# Nanobody substitutions against a candidate ThiS protein

The target is a candidate ThiS protein from Burkholderiales.

Target sequence: MIAITLNHERVPLEDGATLASLIASLPEAPAALATAVNGDFVPRARRPEVVLRDGDAVMTFEPITGG

Starting nanobody, numbered sequentially along the chain: QVQLVESGGGLVQPGGSLRLSCAASGSTSGVFYRGWYRQAPGKQRELVAHIHNNGNLLYADSVKGRFTISRDNAKNTVYLQMNSLKPEDTAVYYCNELKYSFGSSDNYGGTGTTSWGQGTQVTVSS

All structures and outcomes here are predicted by a structural model, and none has been verified by experiment.

## N to L at position 53

In the starting design, which serves as the first reference, binder N53 sits in CDR2 and only grazes target S25, L26 and P27. Replacing it with leucine leaves predicted binding about the same.

The leucine rests against target P27, and binder Y108 picks up target P63. A nonpolar side chain suits a proline ring, but this contact seems too peripheral to matter. The reference keeps N53.

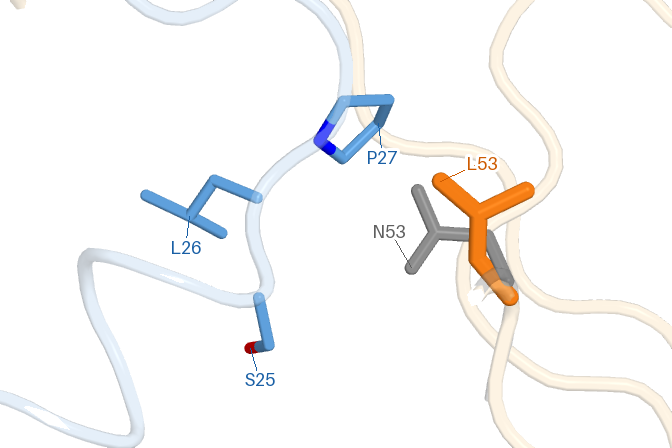
N to L at position 53 beside target S25, L26 and P27, with the old side chain in gray, the new one in orange and target residues in blue. The close-ups each come from a single predicted structure, whose polar contacts are dashed; the text counts only contacts that most of the models share.

## L to R at position 58

Binder L58, also in CDR2, lies against target M1, P12, L13 and E14. The arginine candidate is predicted to bind more weakly.

The model cannot place the arginine with confidence, so any explanation is tentative. Although target E14 offers an opposite charge, the rest of this patch is nonpolar and probably suits leucine better. L58 stays.

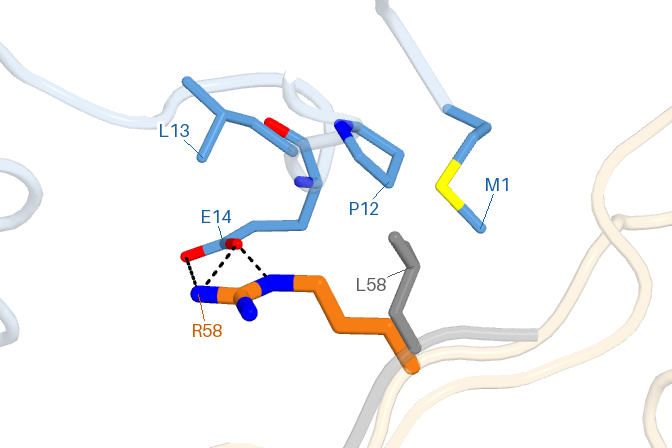
L to R at position 58, with target M1, P12, L13 and E14.

## G to S at position 30

Binder G30 in CDR1 has no side chain and makes only slight contact with target P27. Serine here is computed to be favorable.

S30 forms a hydrogen bond to target E28. A small polar residue can reach a partner on this loop without needing much room, which may account for the gain. This candidate becomes the reference.

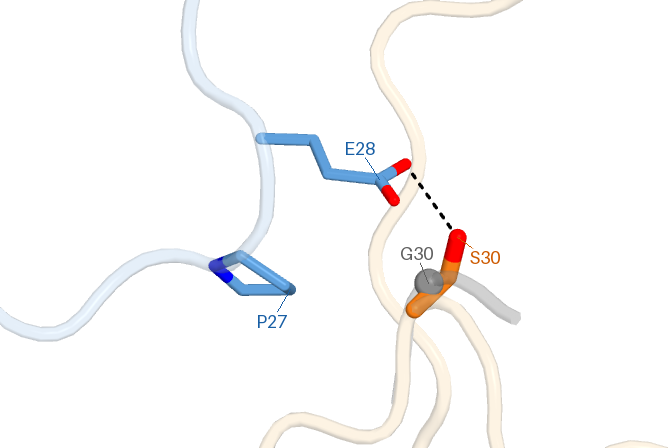
G to S at position 30, with target P27 and E28.

## N to P at position 54 and L to P at position 57

Both substitutions fall in CDR2, where binder N54 leans on target S25 and L57 just brushes target E14. Together they give a large predicted loss.

P54 still meets target S25, P57 has no lasting target contact, and neighboring binder L58 loses target P12. Proline restricts the backbone and removes its amide hydrogen, so the loop may be distorted. Neither substitution can be blamed individually, and both are dropped.

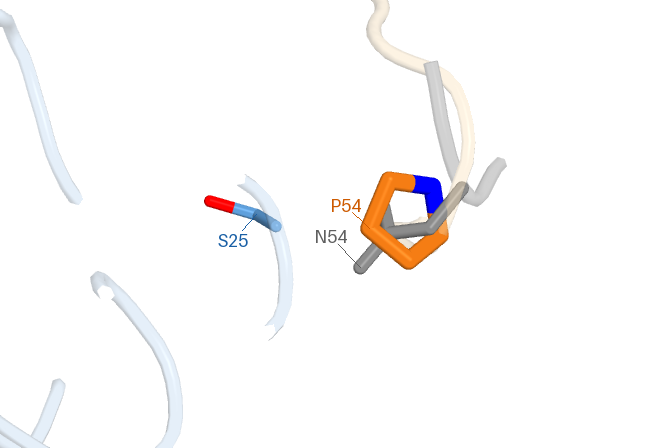
N to P at position 54, with target S25.

## Y to W at position 100

Binder Y100 in CDR3 fits against target L6, L26 and P27 and hydrogen-bonds to target N7. Tryptophan comes out behind in the prediction.

The larger ring keeps these neighbors and reaches target E9, but no longer hydrogen-bonds to N7. Elsewhere, the binder gains hydrogen bonds from the G110 backbone to target N7 and from T114 to target E9, while losing the S30 bond to target E28 and the Y108 contact with target F61. With so much shifting, no single cause stands out. Y100 is retained.

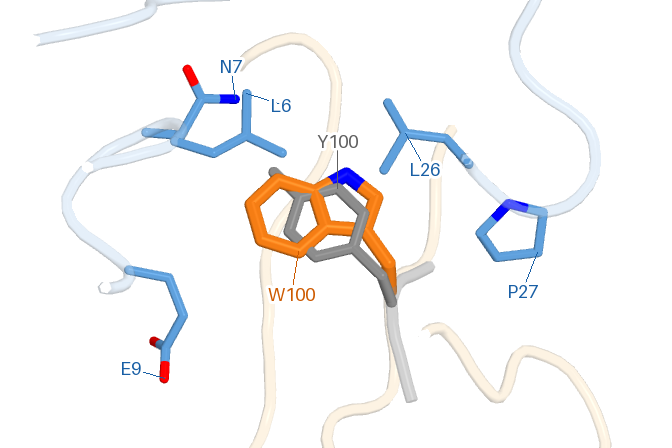
Y to W at position 100, with target L6, N7, E9, L26 and P27.

## L to A at position 58

This candidate shortens binder L58, which spans target M1, P12, L13 and E14. The result is a predicted loss.

Alanine reaches M1 and E14 but leaves P12 and L13. Binder F32 gains target L22, and binder N53 and N56 form hydrogen bonds to the target S25 backbone and E14, respectively. These apparently do not make up for the missing nonpolar contact, and the reference keeps leucine.

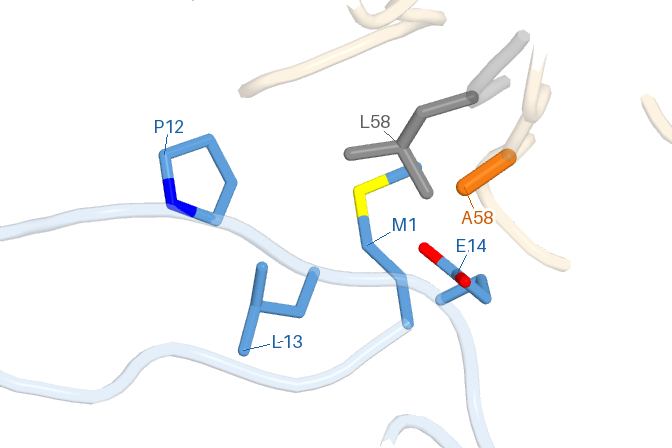
L to A at position 58, with target M1, P12, L13 and E14.

## L to R at position 98

Binder L98 in CDR3 rests against target E9, an acidic strand residue. With arginine, the nanobody is predicted to bind more tightly.

R98 makes a salt bridge with E9 and a hydrogen bond to the backbone of target R10. The likely benefit is that a charged side chain now has a complementary partner. Binder F32, H52 and N54 also gain contact with target L22, S25 and A24, respectively, although F32 leaves target P27 and the S30 bond to target E28 disappears. R98 is carried forward in the new reference.

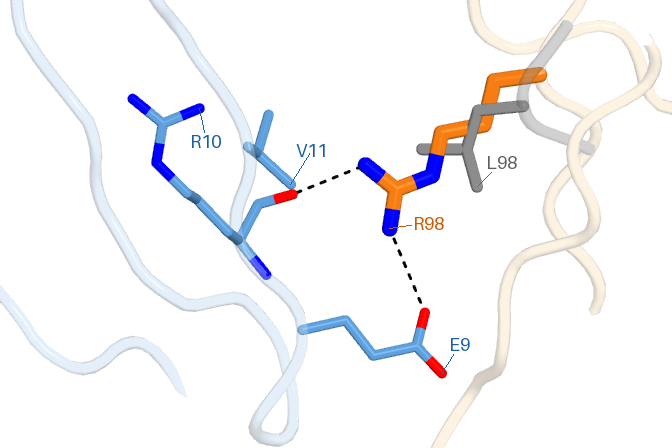
L to R at position 98, with target E9, R10 and V11.

## V to L at position 31 and R to L at position 98

Binder V31 in CDR1 skims target P27, while R98 pairs with target E9 and the R10 backbone. Putting leucine at both positions is computed to be strongly unfavorable.

L31 is still only marginally in touch with P27, and L98 lies against E9 without the polar bonds. The recent contacts with target L22, S25 and A24 from binder F32, H52 and N54 vanish, though others appear, including binder Y33 with target P12. The previous candidate makes the loss of arginine a plausible cause, but L31 may contribute. Neither is kept.

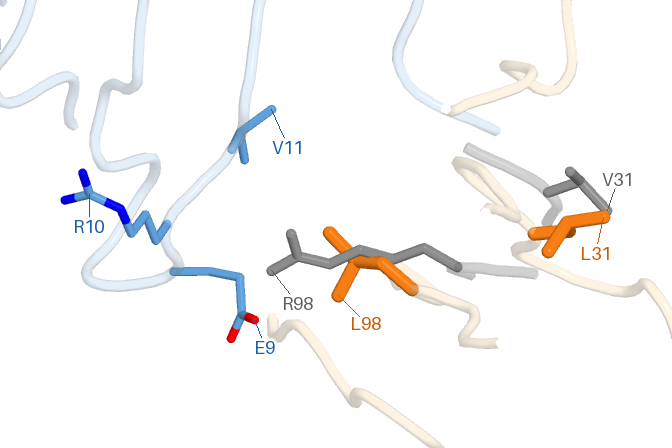
R to L at position 98 and V to L at position 31, with target E9, R10 and V11.

## V to Y at position 31

Here binder V31, with its faint contact to target P27, is changed alone. The tyrosine candidate falls behind the reference in the prediction.

Y31 only grazes target S25 and P27. Binder S30 moves against P27, while binder Y100 loses it. The extra bulk may disturb nearby packing without finding a useful surface of its own, so V31 remains.

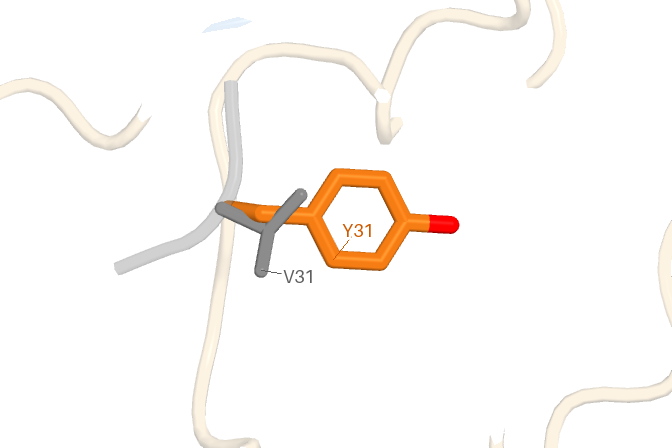
V to Y at position 31, with no target residue near enough to be drawn.

## F to N at position 102

Binder F102 in CDR3 nestles among target L26, A29, P30 and L33. Asparagine is predicted to bind much more weakly.

N102 hydrogen-bonds to the backbone of target E28 but gives up that whole nonpolar cluster. Binder Y100 also loses target L26, and the hydrogen bonds from binder R98 to target R10 and from binder T111 to target E9 go too, although binder F32 gains target L6 and P27. The phenyl ring probably anchors CDR3 in a way that a small polar group cannot. F102 is kept.

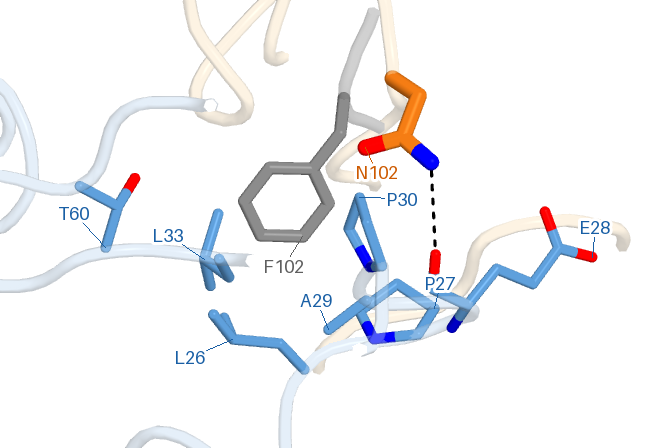
F to N at position 102, with target L26, P27, E28, A29, P30, L33 and T60.

## Y to V at position 100 and G to P at position 109

In CDR3, binder Y100 covers target L6, L26 and P27 and bonds to N7, while binder G109 sits at the fringe of target N7 and T60. The pair comes out far behind in the prediction.

V100 retains only P27, and P109 stays at the fringe. Binder T111 loses its bond to target E9, and a few new contacts, such as binder F32 with target L6, do not compensate. Valine may be too short, or proline may constrain the loop, and this candidate cannot separate the two. The reference is unchanged.

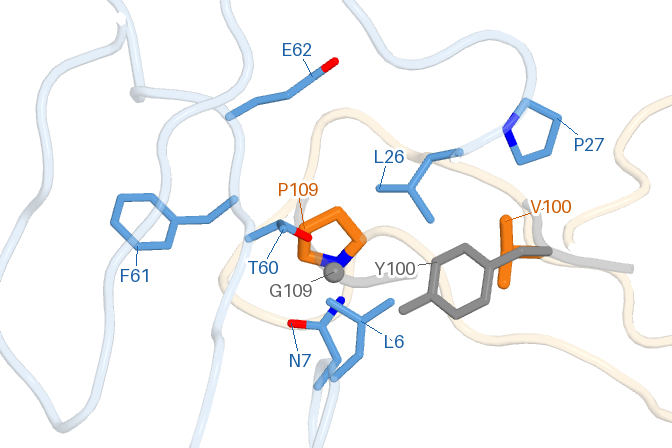
Y to V at position 100 and G to P at position 109, with target L6, N7, L26, P27, T60, F61 and E62.

## H to Y at position 52 and T to Y at position 113

Binder H52 in CDR2 touches target S25, whereas T113 in CDR3 has no persistent target contact. The double substitution brings a predicted gain.

Y52 keeps S25, adds target L13 and hydrogen-bonds to the backbone of target P12. Y113 makes no stable contact either, and the binder G109 backbone gains a bond to target N7. The contacts point toward position 52, but an indirect effect of Y113 cannot be excluded. Both tyrosines enter the reference.

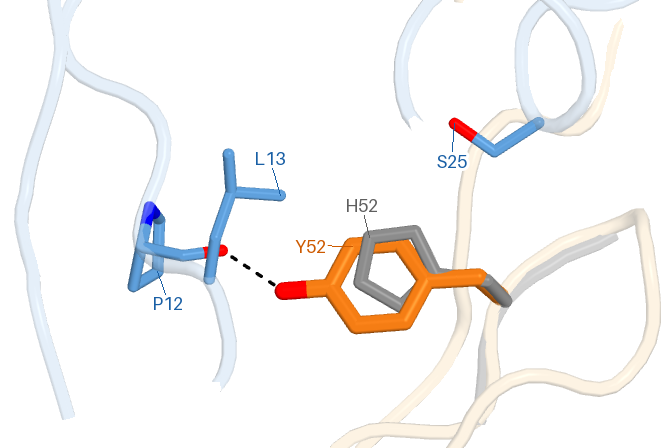
H to Y at position 52, with target P12, L13 and S25.

## T to K at position 111

Binder T111 in CDR3 hydrogen-bonds to target E9. Lysine makes no appreciable difference to the prediction.

K111 forms a salt bridge with E9 instead. Since binder R98 already pairs with that carboxylate, another positive charge may add little over a neutral hydrogen bond. T111 stays.

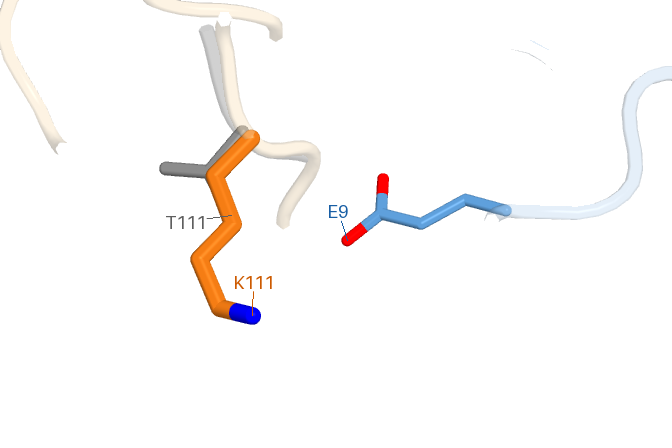
T to K at position 111, with target E9.

## Y to L at position 52

Binder Y52 reaches the target P12 backbone and lies along target L13 and S25. Changing it to leucine causes a large predicted loss.

L52 keeps only a glancing contact with S25, and binder N54 loses target A24. Leucine has neither tyrosine's reach nor its hydroxyl, which suggests that nonpolar character alone is insufficient here. Y52 is retained.

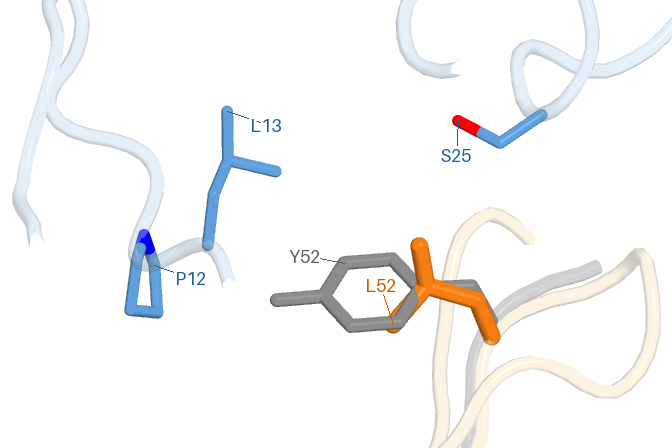
Y to L at position 52, with target P12, L13 and S25.

## Y to W at position 100, in the updated reference

The reference now includes R98, Y52 and Y113, and binder Y100 still contacts target L6, L26 and P27 and bonds to N7. This time tryptophan is computed to be roughly neutral.

W100 keeps the nonpolar contacts and adds target E9 but loses the N7 bond. Binder F102 gains target E28, and binder Y108 gains target A32. The cost of tryptophan seems to depend on the surrounding sequence, but it offers no predicted advantage in either setting, so tyrosine stays.

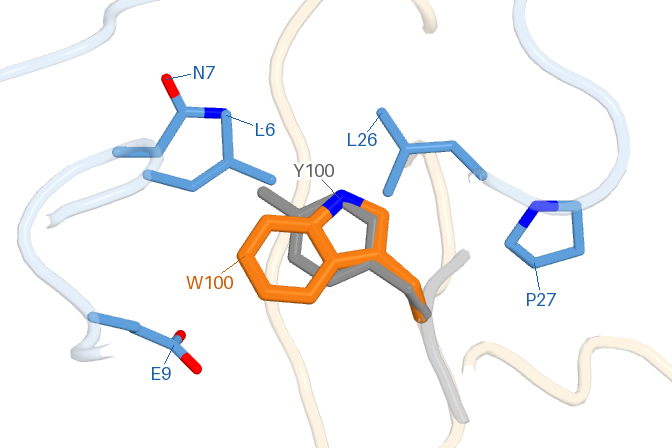
Y to W at position 100 in the updated reference, with target L6, N7, E9, L26 and P27.

## L to T at position 58

Binder L58 continues to cover target M1, P12, L13 and E14. Threonine is computed to be unfavorable.

T58 touches M1 and L13 and hydrogen-bonds to the E14 backbone, but misses P12. Taken with arginine and alanine, this suggests that the patch favors a nonpolar side chain long enough to cover the proline. The reference keeps L58.

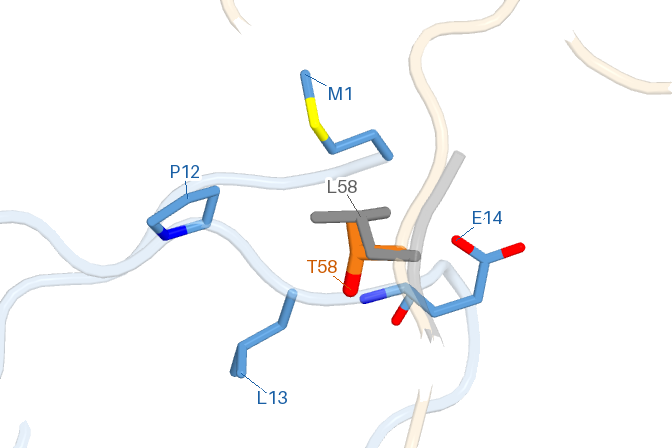
L to T at position 58, with target M1, P12, L13 and E14.

## G to P at position 112

Binder G112 in CDR3 hydrogen-bonds to target E9 through its backbone. The proline candidate is predicted to bind more weakly.

P112 sits against E9 but has no amide hydrogen to donate. Binder T111 also loses its bond to E9, R98 its bond to the target R10 backbone, and F102 its contact with target L33. The missing donor and a stiffer loop probably both matter. G112 remains.

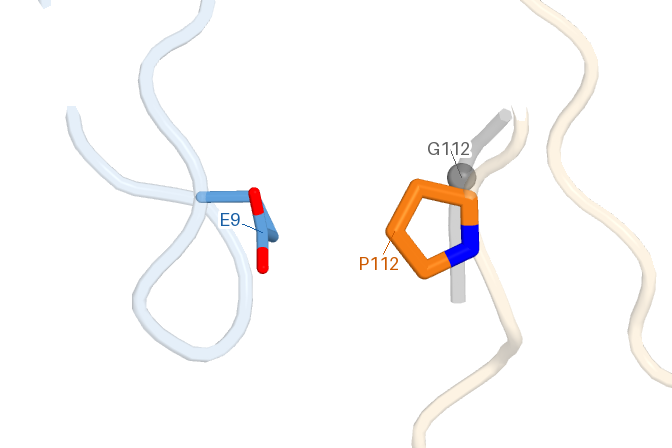
G to P at position 112, with target E9.

## R to W at position 98

Binder R98 holds the salt bridge with target E9 and the bond to the R10 backbone. With tryptophan, the candidate lands far behind in the prediction.

W98 lies over target E9 and V11 without either polar interaction. Binder L47 loses target P12 and binder N54 loses target A24 and S25, while binder Y33 and N53 gain contacts with P12 and the S25 backbone, respectively. As with leucine, covering E9 appears to be a poor replacement for pairing with it. R98 is kept.

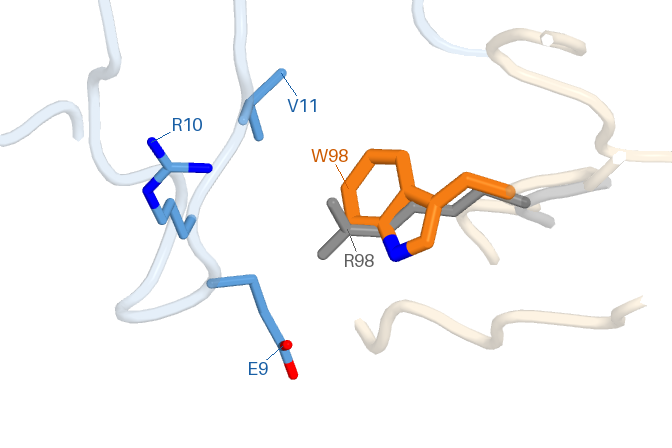
R to W at position 98, with target E9, R10 and V11.

## What the predictions favor for this target

The best design overall carries G to S at position 30, H to Y at position 52, L to R at position 98 and T to Y at position 113. It is predicted to bind much more tightly than the starting nanobody, and its interface is modelled with confidence.

Final sequence: QVQLVESGGGLVQPGGSLRLSCAASGSTSSVFYRGWYRQAPGKQRELVAHIYNNGNLLYADSVKGRFTISRDNAKNTVYLQMNSLKPEDTAVYYCNERKYSFGSSDNYGGTGYTSWGQGTQVTVSS

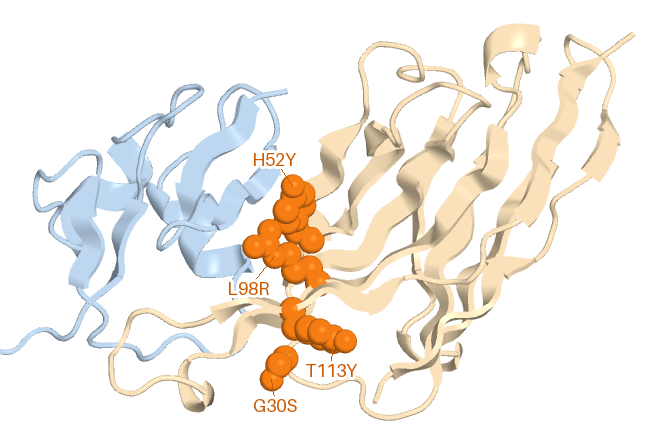
The final complex, with the target in pale blue, the binder in pale orange and the side chains that differ from the start as orange spheres.

The predictions favor polar partners for target E9: arginine at binder position 98, supported by T111 (lysine does about as well) and the backbone of G112. Nearby, target N7 takes hydrogen bonds from binder Y100 and the G109 backbone.

On the nonpolar surfaces, they favor phenylalanine at binder position 102 against target L26, A29, P30 and L33, a large aromatic at 100 over target L6, L26 and P27, and leucine at 58 across target M1, P12 and L13. Tyrosine at binder position 52 combines packing with a bond to the target P12 backbone. Binder F32, L47, H50 and Y108 also line the interface, though their alternatives are untested. S30 and Y113 have no steady contact in the final model, so their roles are less certain.

The changes to avoid, according to the predictions, are nonpolar residues at binder position 98, smaller or charged ones at 58, a small polar one at 102, leucine at 52 and extra bulk at 31. Proline in the contacting loops also deserves caution, since every candidate that introduces it is computed to lose ground, although only position 112 is tested alone.